# Interface mutations in a minibinder against glutaredoxin-C9-like

The starting design was an 89-residue minibinder, modelled with two helices lying against the glutaredoxin-C9-like protein of Impatiens glandulifera. All structures and effects on binding were computed from predictions of the interface, not measured.

Target sequence: MSKLTIPIPIPKDDYHVMKNMISQNAVTIVGMRDCCMVHVVEHLIHGFGARLTTYNIDEEDKMNALDQLGRIINGVGEDKVSYKQLPLVFIGGRLFGGVDRVISSHVRAELIPALKEVGAMWV

Starting design: MLESILELRELVKEAAPYAIKKRIERAERRERAKGDAGSEESKRELRREKREVLREETENFAYEMRELKRLLREYERREARKKKGGGNN

Co-folded model of the target and the binder:
């Protein structure tokens, strides 16, 4: 009984990583790695000179990450987030919406003001 | 409004094939790294993963292209109404 206890593997806790990233950054994008719509949203926001952070979900972790993302947005016991809802964009620590919301806001010239309000584009 | 819709449409058209290529390449690398690479089970799993990637990206692309097309048609109908109304007097 004199040796180190063999550590029990602790599952990766993406919930706290995602939650902290969302709360600590002006803009956070959560989406599948290499997804076309993640690229589109990144290109658009980066093109305005806005700071952004992307949480990339890998294929191996897809179901677990979607479940944990659902807990962040909807709380425990709610419907799971579907891959069709990704990417999701958080601005100022609050859910802004998915691709449709980003596109419609950009077309209506509402996206840049929202980014400015949270200081994403300021200096 | 029209310029934003057209710009977004071209961006989506450019991004989709790149995303499919990258995701398939990553699936191929992952399957090649397994201990049973080349087995019939490994080949079946890779084919299934590729089909899933294609389905997901195609569904996302098709949905967003339909939404952008709808916005463009709404713009065109508004412009046609202005033209007809202006010339009817």
């Amino acid at each position: 009984m004199s040796k180190l206890t063999i550590p029990i593997p602790i599952p990766k806790d993406d919930y706290h990583v995602m939650k902290n990233m969302i709360s600590q950054n002006a803009v956070t994008i959560v989406g599948m790695r290499d997804c076309c719509m993640v690229h589109v949203v990144e290109h658009l926001i980066h093109g305005f000179g806005a700071r952004l952070t992307t949480y990339n979900i890998d294929e191996e972790d897809k179901m677990n990450a979607l479940d944990q993302l659902g807990r962040i947005i909807n709380g425990v016991g709610e419907d799971k987030v579907s891959y069709k809802q990704l990417p999701l964009v958080f601005i100022g620590g609050r859910l802004f919406g998915g691709v449709d919301r980003v596109i419609s806001s950009h077309v209506r010239a509402e996206l840049i003001p929202a980014l400015k309000e949270v200081g994403a584009m300021w200096v | 409004m029209l310029e934003s819709i057209l710009e977004l449409r071209e961006l989506v058209k450019e991004a989709a094939p790149y995303a499919i290529k990258k995701r398939i390449e990553r699936a191929e690398r992952r399957e090649r790294a397994k201990g049973d690479a080349g087995s019939e089970e490994s080949k079946r799993e890779l084919r299934r993963e590729k089909r899933e990637v294609l389905r997901e990206e195609t569904e996302n692309f098709a949905y967003e292209m339909r939404e952008l097309k709808r916005l463009l048609r709404e713009y065109e109908r508004r412009e046609a109404r202005k033209k007809k109304g202006g010339g009817n007097n």

On the binder's first helix, Ile5, Leu8, Leu11 and Val12 covered a largely nonpolar target surface that included Met37, Val40, Leu44, Ile103 and Val107. The helix then passed target Cys35 and Cys36 and formed salt bridges with target Asp34, Glu59 and Glu60. The second helix reached target Lys62, Tyr83, Val99 and Asp100. Each variant was made from, and compared with, the best design so far, termed the incumbent.

## The Asp34 loop and the central nonpolar surface

K22H was called much worse for predicted binding. Binder Lys22 had rested against target Asp34, and with histidine the complex could not be modelled reliably. A shorter, mostly neutral side chain probably complemented the aspartate less well.

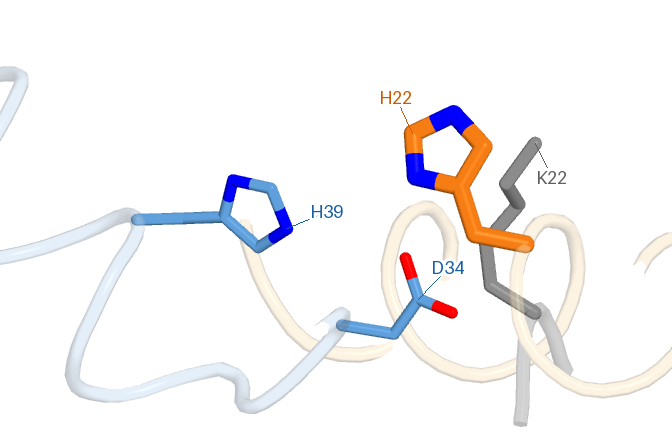
K22H beside target Asp34 and His39, with the old side chain in gray, the new one in orange and target residues in blue. Each close-up shows one of several predicted models, with close polar atoms joined by dashes; the text counts only contacts that most of the models share.

Variant L68Y had lower predicted affinity than the incumbent. Leu68, on the binder's second helix, had only grazed target Ile103. The variant's placement was uncertain, but a bulky ring with a polar hydroxyl may have fitted this nonpolar spot poorly.

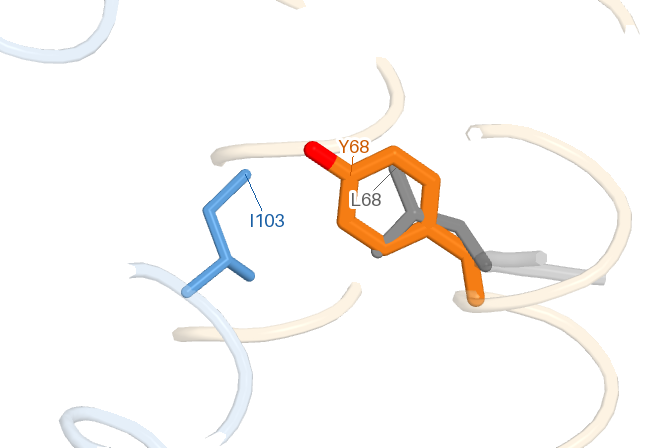
L68Y beside target Ile103.

L11H was flagged for a possible loss of affinity. Leu11, on the binder's first helix, had lain against target Val40 and His43, and no dependable binding geometry emerged with histidine. The polar ring was presumably a poorer cover for that surface.

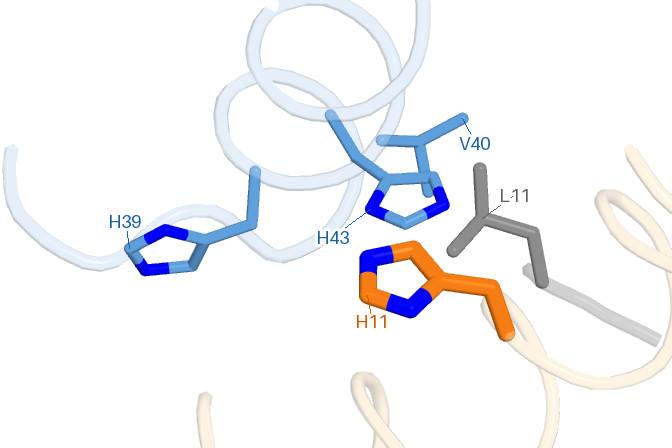
L11H with target His39, Val40 and His43.

With V12K, A19L, R23G and E64Q together, predicted binding deteriorated sharply. Binder Val12 had contacted target Met37 and Val40, Ala19 the target's cysteine pair, Arg23 target Glu59, and Glu64 target Met37 and Val99. The variant could not be placed with confidence. A buried lysine or the loss of the Arg23 salt bridge could have contributed, but neither was tested alone.

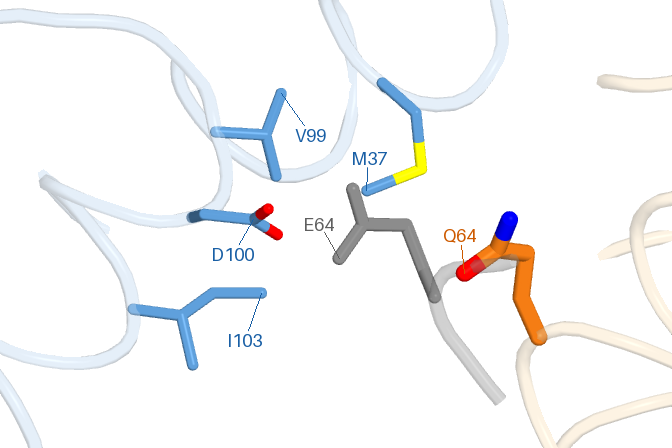
E64Q, laid onto the incumbent's pose, with target Met37, Val99, Asp100 and Ile103.

The computed call on L68G was much worse. Glycine removed the binder side chain near target Ile103 and left the complex poorly defined. So light a contact hardly explained the loss, and glycine may also have destabilized the helix. Together with L68Y, this suggested a preference for a medium-sized aliphatic residue.

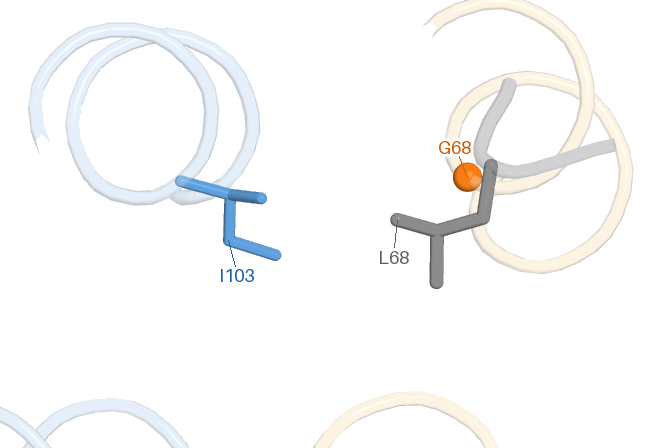
L68G beside target Ile103.

## The first helix away from the target

Variant R29E had a predicted affinity similar to the incumbent's and was not retained. Neither residue at binder position 29 engaged the target consistently, which probably explained the tolerance of a charge reversal. Elsewhere, binder Leu71 gained contact with target Ser104, while binder Glu52 and Arg55 lost their respective links to target Lys62 and Tyr83.

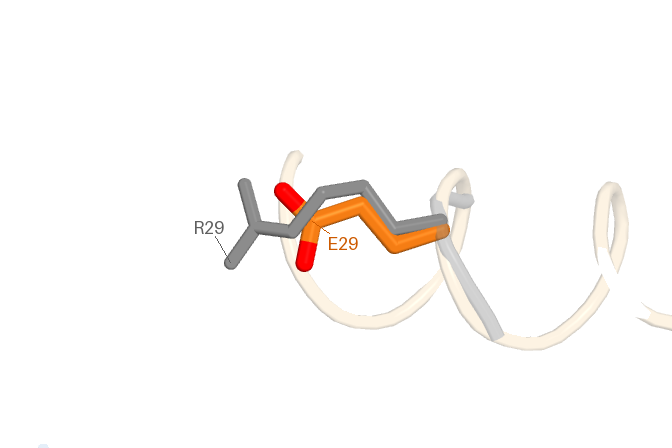
R29E, with no target residue close enough to be drawn.

## The surface around His106 and Val107

I5T was flagged for a large predicted loss of affinity. Binder Ile5 had sat against target Val107, and the threonine variant found no reliable position. Being smaller and more polar, threonine probably made a weaker hydrophobic partner for valine.

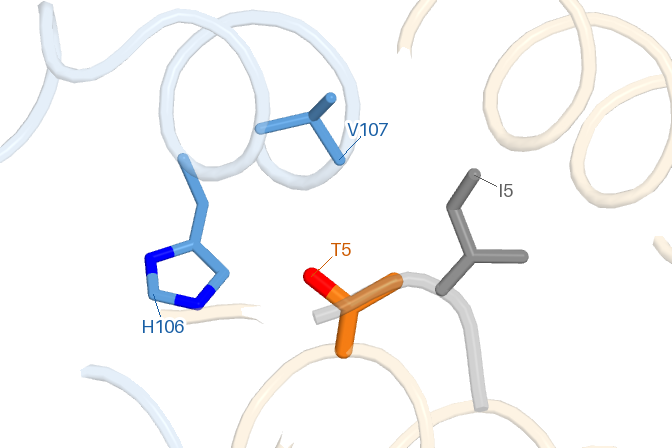
I5T with target His106 and Val107.

For L8W, L11M, Y63R and E64H combined, modelled binding deteriorated. Binder Leu8 had nestled among target Leu44, Ile103 and His106, and binder Tyr63 had hydrogen-bonded to target Asp100. The other mutations altered the partners of target Val40, His43, Met37 and Val99. Crowding by tryptophan was plausible, but the model was too uncertain to show new contacts, and no mutation could be singled out.

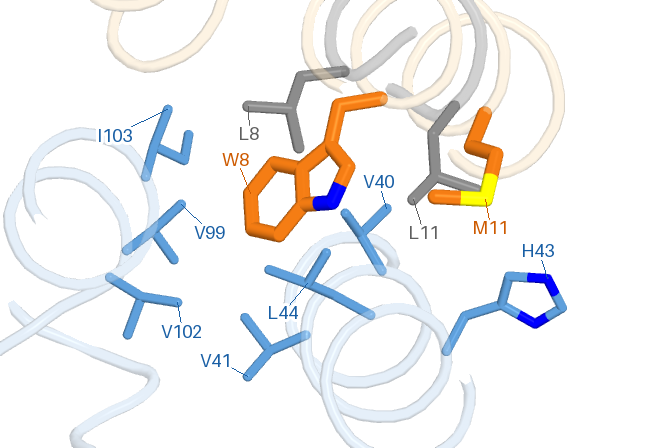
L8W and L11M with target residues including Val40, His43, Leu44 and Ile103.

S4R was called much better for predicted binding and became the incumbent. Ser4, near the start of the binder's first helix, had scarcely reached target His106. Arginine lay against target His106 and Val107 and hydrogen-bonded to their backbone. Its length probably brought the guanidinium group to carbonyls exposed near the end of that target helix.

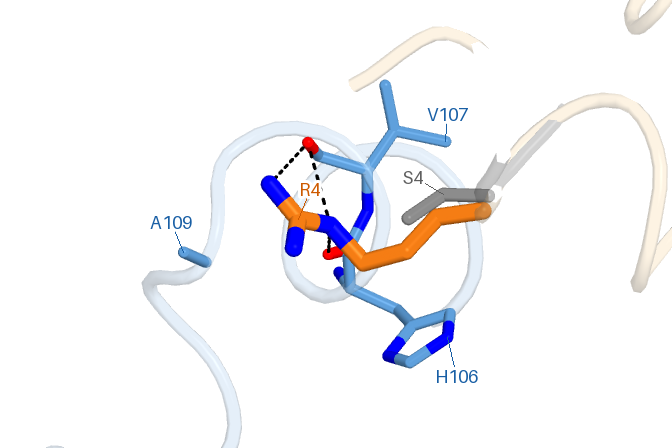
S4R with target His106, Val107 and Ala109.

## Cys36, Met37 and the adjoining helices

Variant A16L had higher predicted affinity and was carried forward with S4R. Binder position 16 only brushed target Cys36 before and after, so direct contact did not explain the gain. Binder Val12 and Ala15 lost contact with target Met37 and Cys36, respectively, and a like-charge approach between binder Arg78 and target Arg108 disappeared.

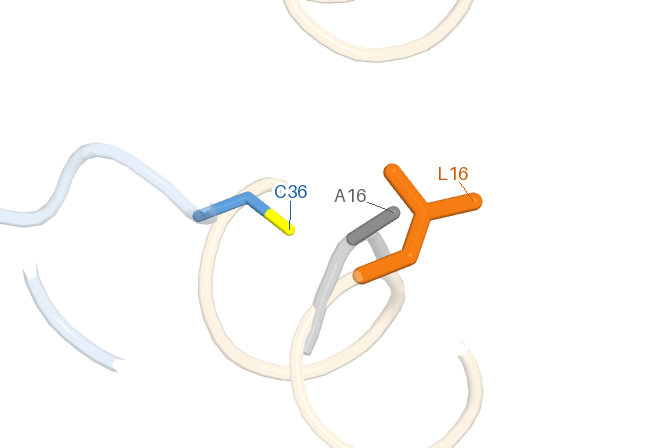
A16L beside target Cys36.

The combination of L11W, R30K, E57Q and E64G was flagged for a possible affinity gain, and all four mutations joined the incumbent. Binder Trp11 covered target His43 and Leu44, where leucine had covered Val40 and His43. Binder Lys30 formed a salt bridge with target Glu60, replacing arginine's contact with target Glu59, and binder Gln57 kept a hydrogen bond to the target's Cys36 backbone.

Binder Gly64 gave up most of the packing against target Met37 and Val99 but removed a negative charge near target Asp100. Binder Asn60 also gained contact with target Cys35 and a hydrogen bond to the Met37 backbone. Reduced repulsion and a closer fit may have helped, although this variant alone could not apportion the gain.

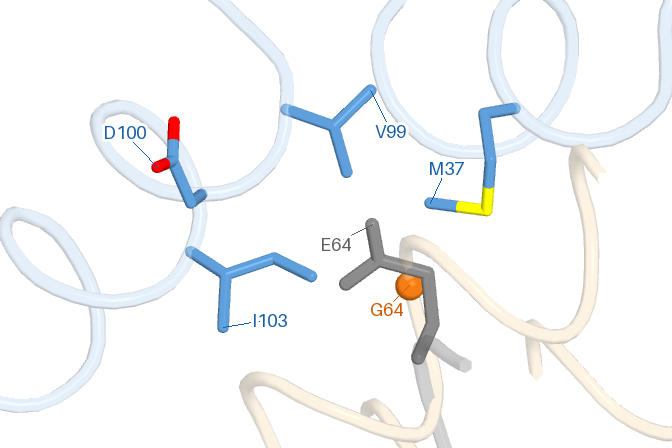
E64G with target Met37, Val99, Asp100 and Ile103.

With A15L, L16E, L68A and L71V, predicted binding deteriorated greatly. Binder Ala15 and Leu16 had sat by target Cys36, while binder Leu68 and Leu71 had covered target Ile103, with Leu71 extending to Ser104 and Val107. No trustworthy complex was obtained. Added bulk and charge near the cysteine, thinner cover over Ile103, or both may have been responsible.

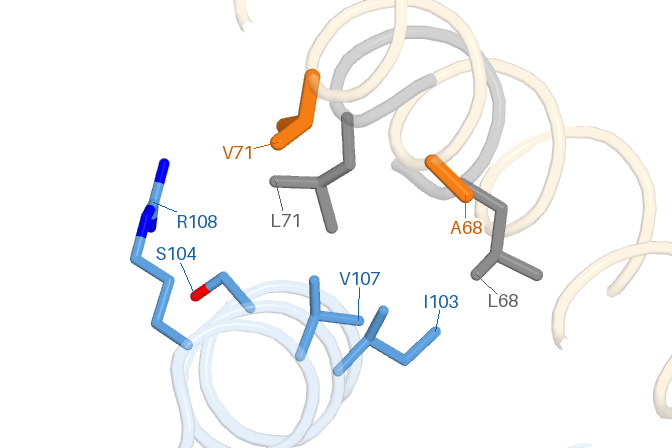
L71V and L68A, laid onto the incumbent's pose, with target Ile103, Ser104, Val107 and Arg108.

The computed call on V12L, A15L, A19S and G64L together was much worse. Binder Leu12 only skimmed target Val40, where valine had engaged both Met37 and Val40. Binder Leu15 shifted from target Cys36 to His39 and Val40, Ser19 added a hydrogen bond to target His39, and Leu64 met target Met37 and Val99. However, binder Leu8 lost target His106, and binder Asn60 lost its Cys35 contact and Met37 hydrogen bond. The larger side chains may have propped the binder away from the target despite making contacts of their own.

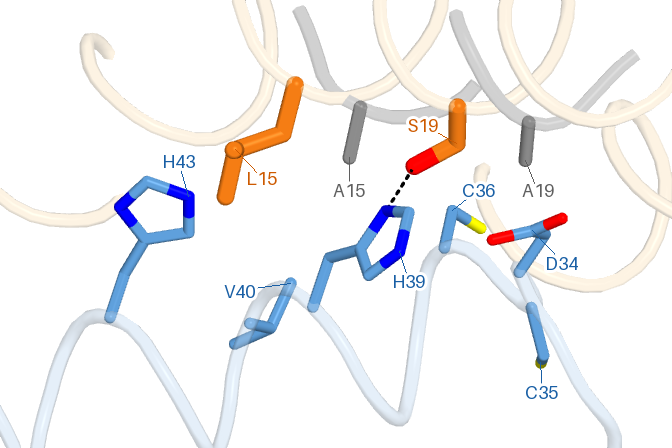
A19S and A15L with target residues including Cys35, Cys36, His39 and Val40.

Variant G64E had much lower predicted affinity. It restored the starting glutamate where binder Gly64 had lightly touched target Met37, Val99 and Ile103, and the binding geometry became uncertain. This isolated a preference for glycine over glutamate in the incumbent, probably reflecting the cost of bulk and negative charge on a nonpolar patch beside target Asp100.

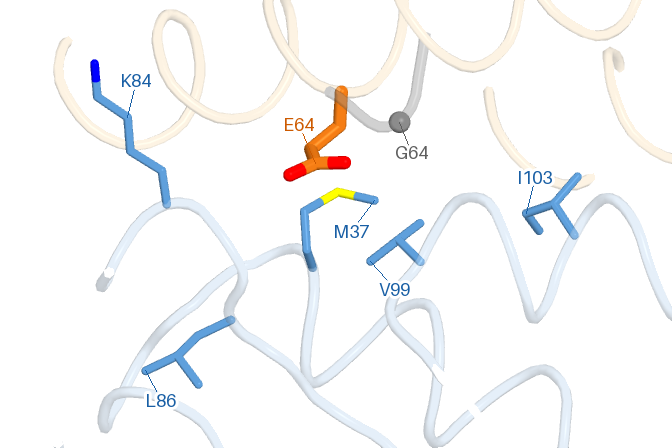
G64E with target Met37, Lys84, Leu86, Val99 and Ile103.

## The polar rim at His39, Lys62 and Asp100

The set Y18F, K22T, E56G and E67M was flagged for a large predicted affinity loss. Binder Tyr18 and Lys22 had contacted target His39 and Asp34, respectively. Binder Glu56 had formed a salt bridge with target Lys62, and binder Glu67 had lain against target Asp100 and Ile103. New contacts could not be assigned reliably. Losing Lys22 was a plausible contributor given K22H, as was losing the salt bridge.

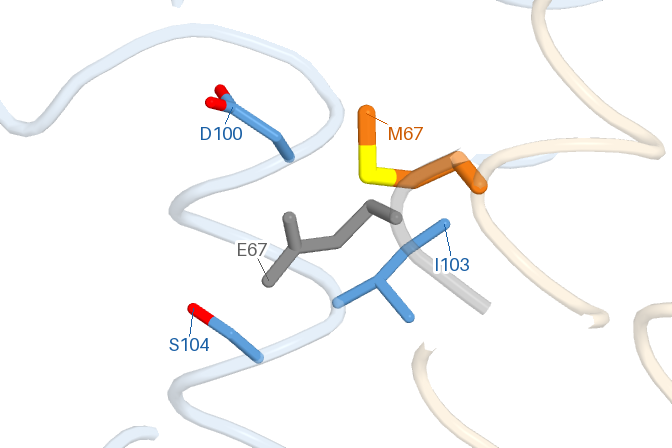
E67M with target Asp100, Ile103 and Ser104.

With Y18Q, E56R, F61V and E67F, modelled binding deteriorated sharply, and the binder had no well-defined position. The mutations removed aromatic rings from beside target His39 and Cys36 and put a positive charge where Glu56 had paired with target Lys62. Any benefit from removing acids near target Glu59 and Asp100 was apparently outweighed, though the individual effects remained unresolved.

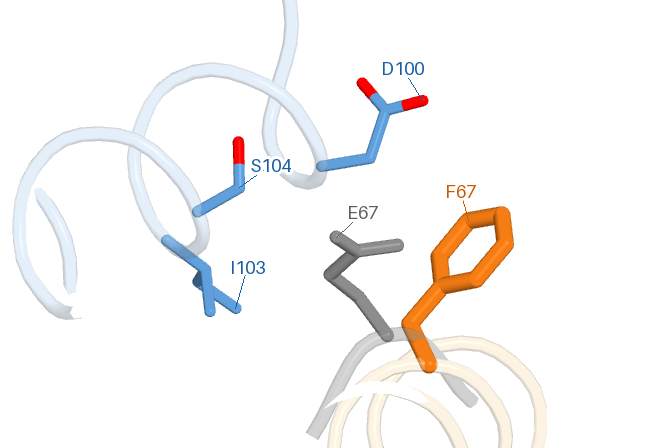
E67F, laid onto the incumbent's pose, with target Asp100, Ile103 and Ser104.

## The whole interface

The best design carried S4R, L11W, A16L, R30K, E57Q and E64G. It was predicted to bind much better than the start, with a confidently modelled interface.

Final design: MLERILELREWVKEALPYAIKKRIERAERKERAKGDAGSEESKRELRREKREVLREQTENFAYGMRELKRLLREYERREARKKKGGGNN

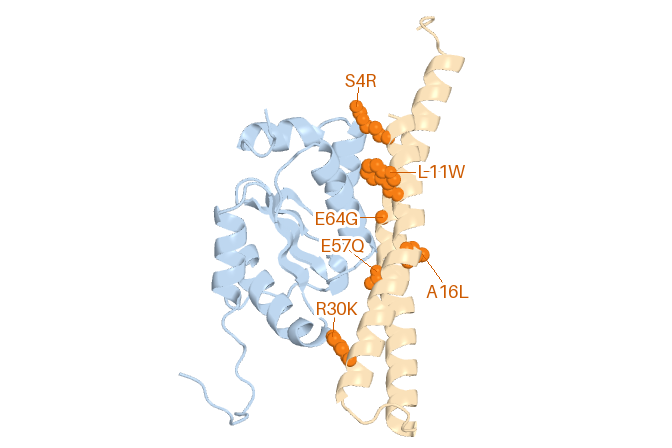
The final complex, with the target in pale blue, the binder in pale orange and side chains that differ from the start as orange spheres.

The predictions favored nonpolar cover of the target surface from Met37 and Val40 to Ile103 and Val107, supplied by binder Ile5, Leu8, Trp11, Val12, Leu68 and Leu71. Single mutations most directly supported arginine at binder position 4, isoleucine at 5, leucine at 16 and 68, lysine at 22, glycine over glutamate at 64, and leucine over histidine at 11. Around this core, binder Arg23, Arg26 and Lys30 paired with target acids, Glu56 paired with target Lys62, and Gln57, Asn60 and Tyr63 hydrogen-bonded to the target backbone, although none of these was tested alone.

The predictions disfavored polar replacements at binder positions 5 and 11, histidine at 22, and tyrosine or glycine at 68. With less certainty, because the mutations came in groups, they also favored keeping positions 12, 15 and 19 compact where the binder passed over target Cys36 and Met37.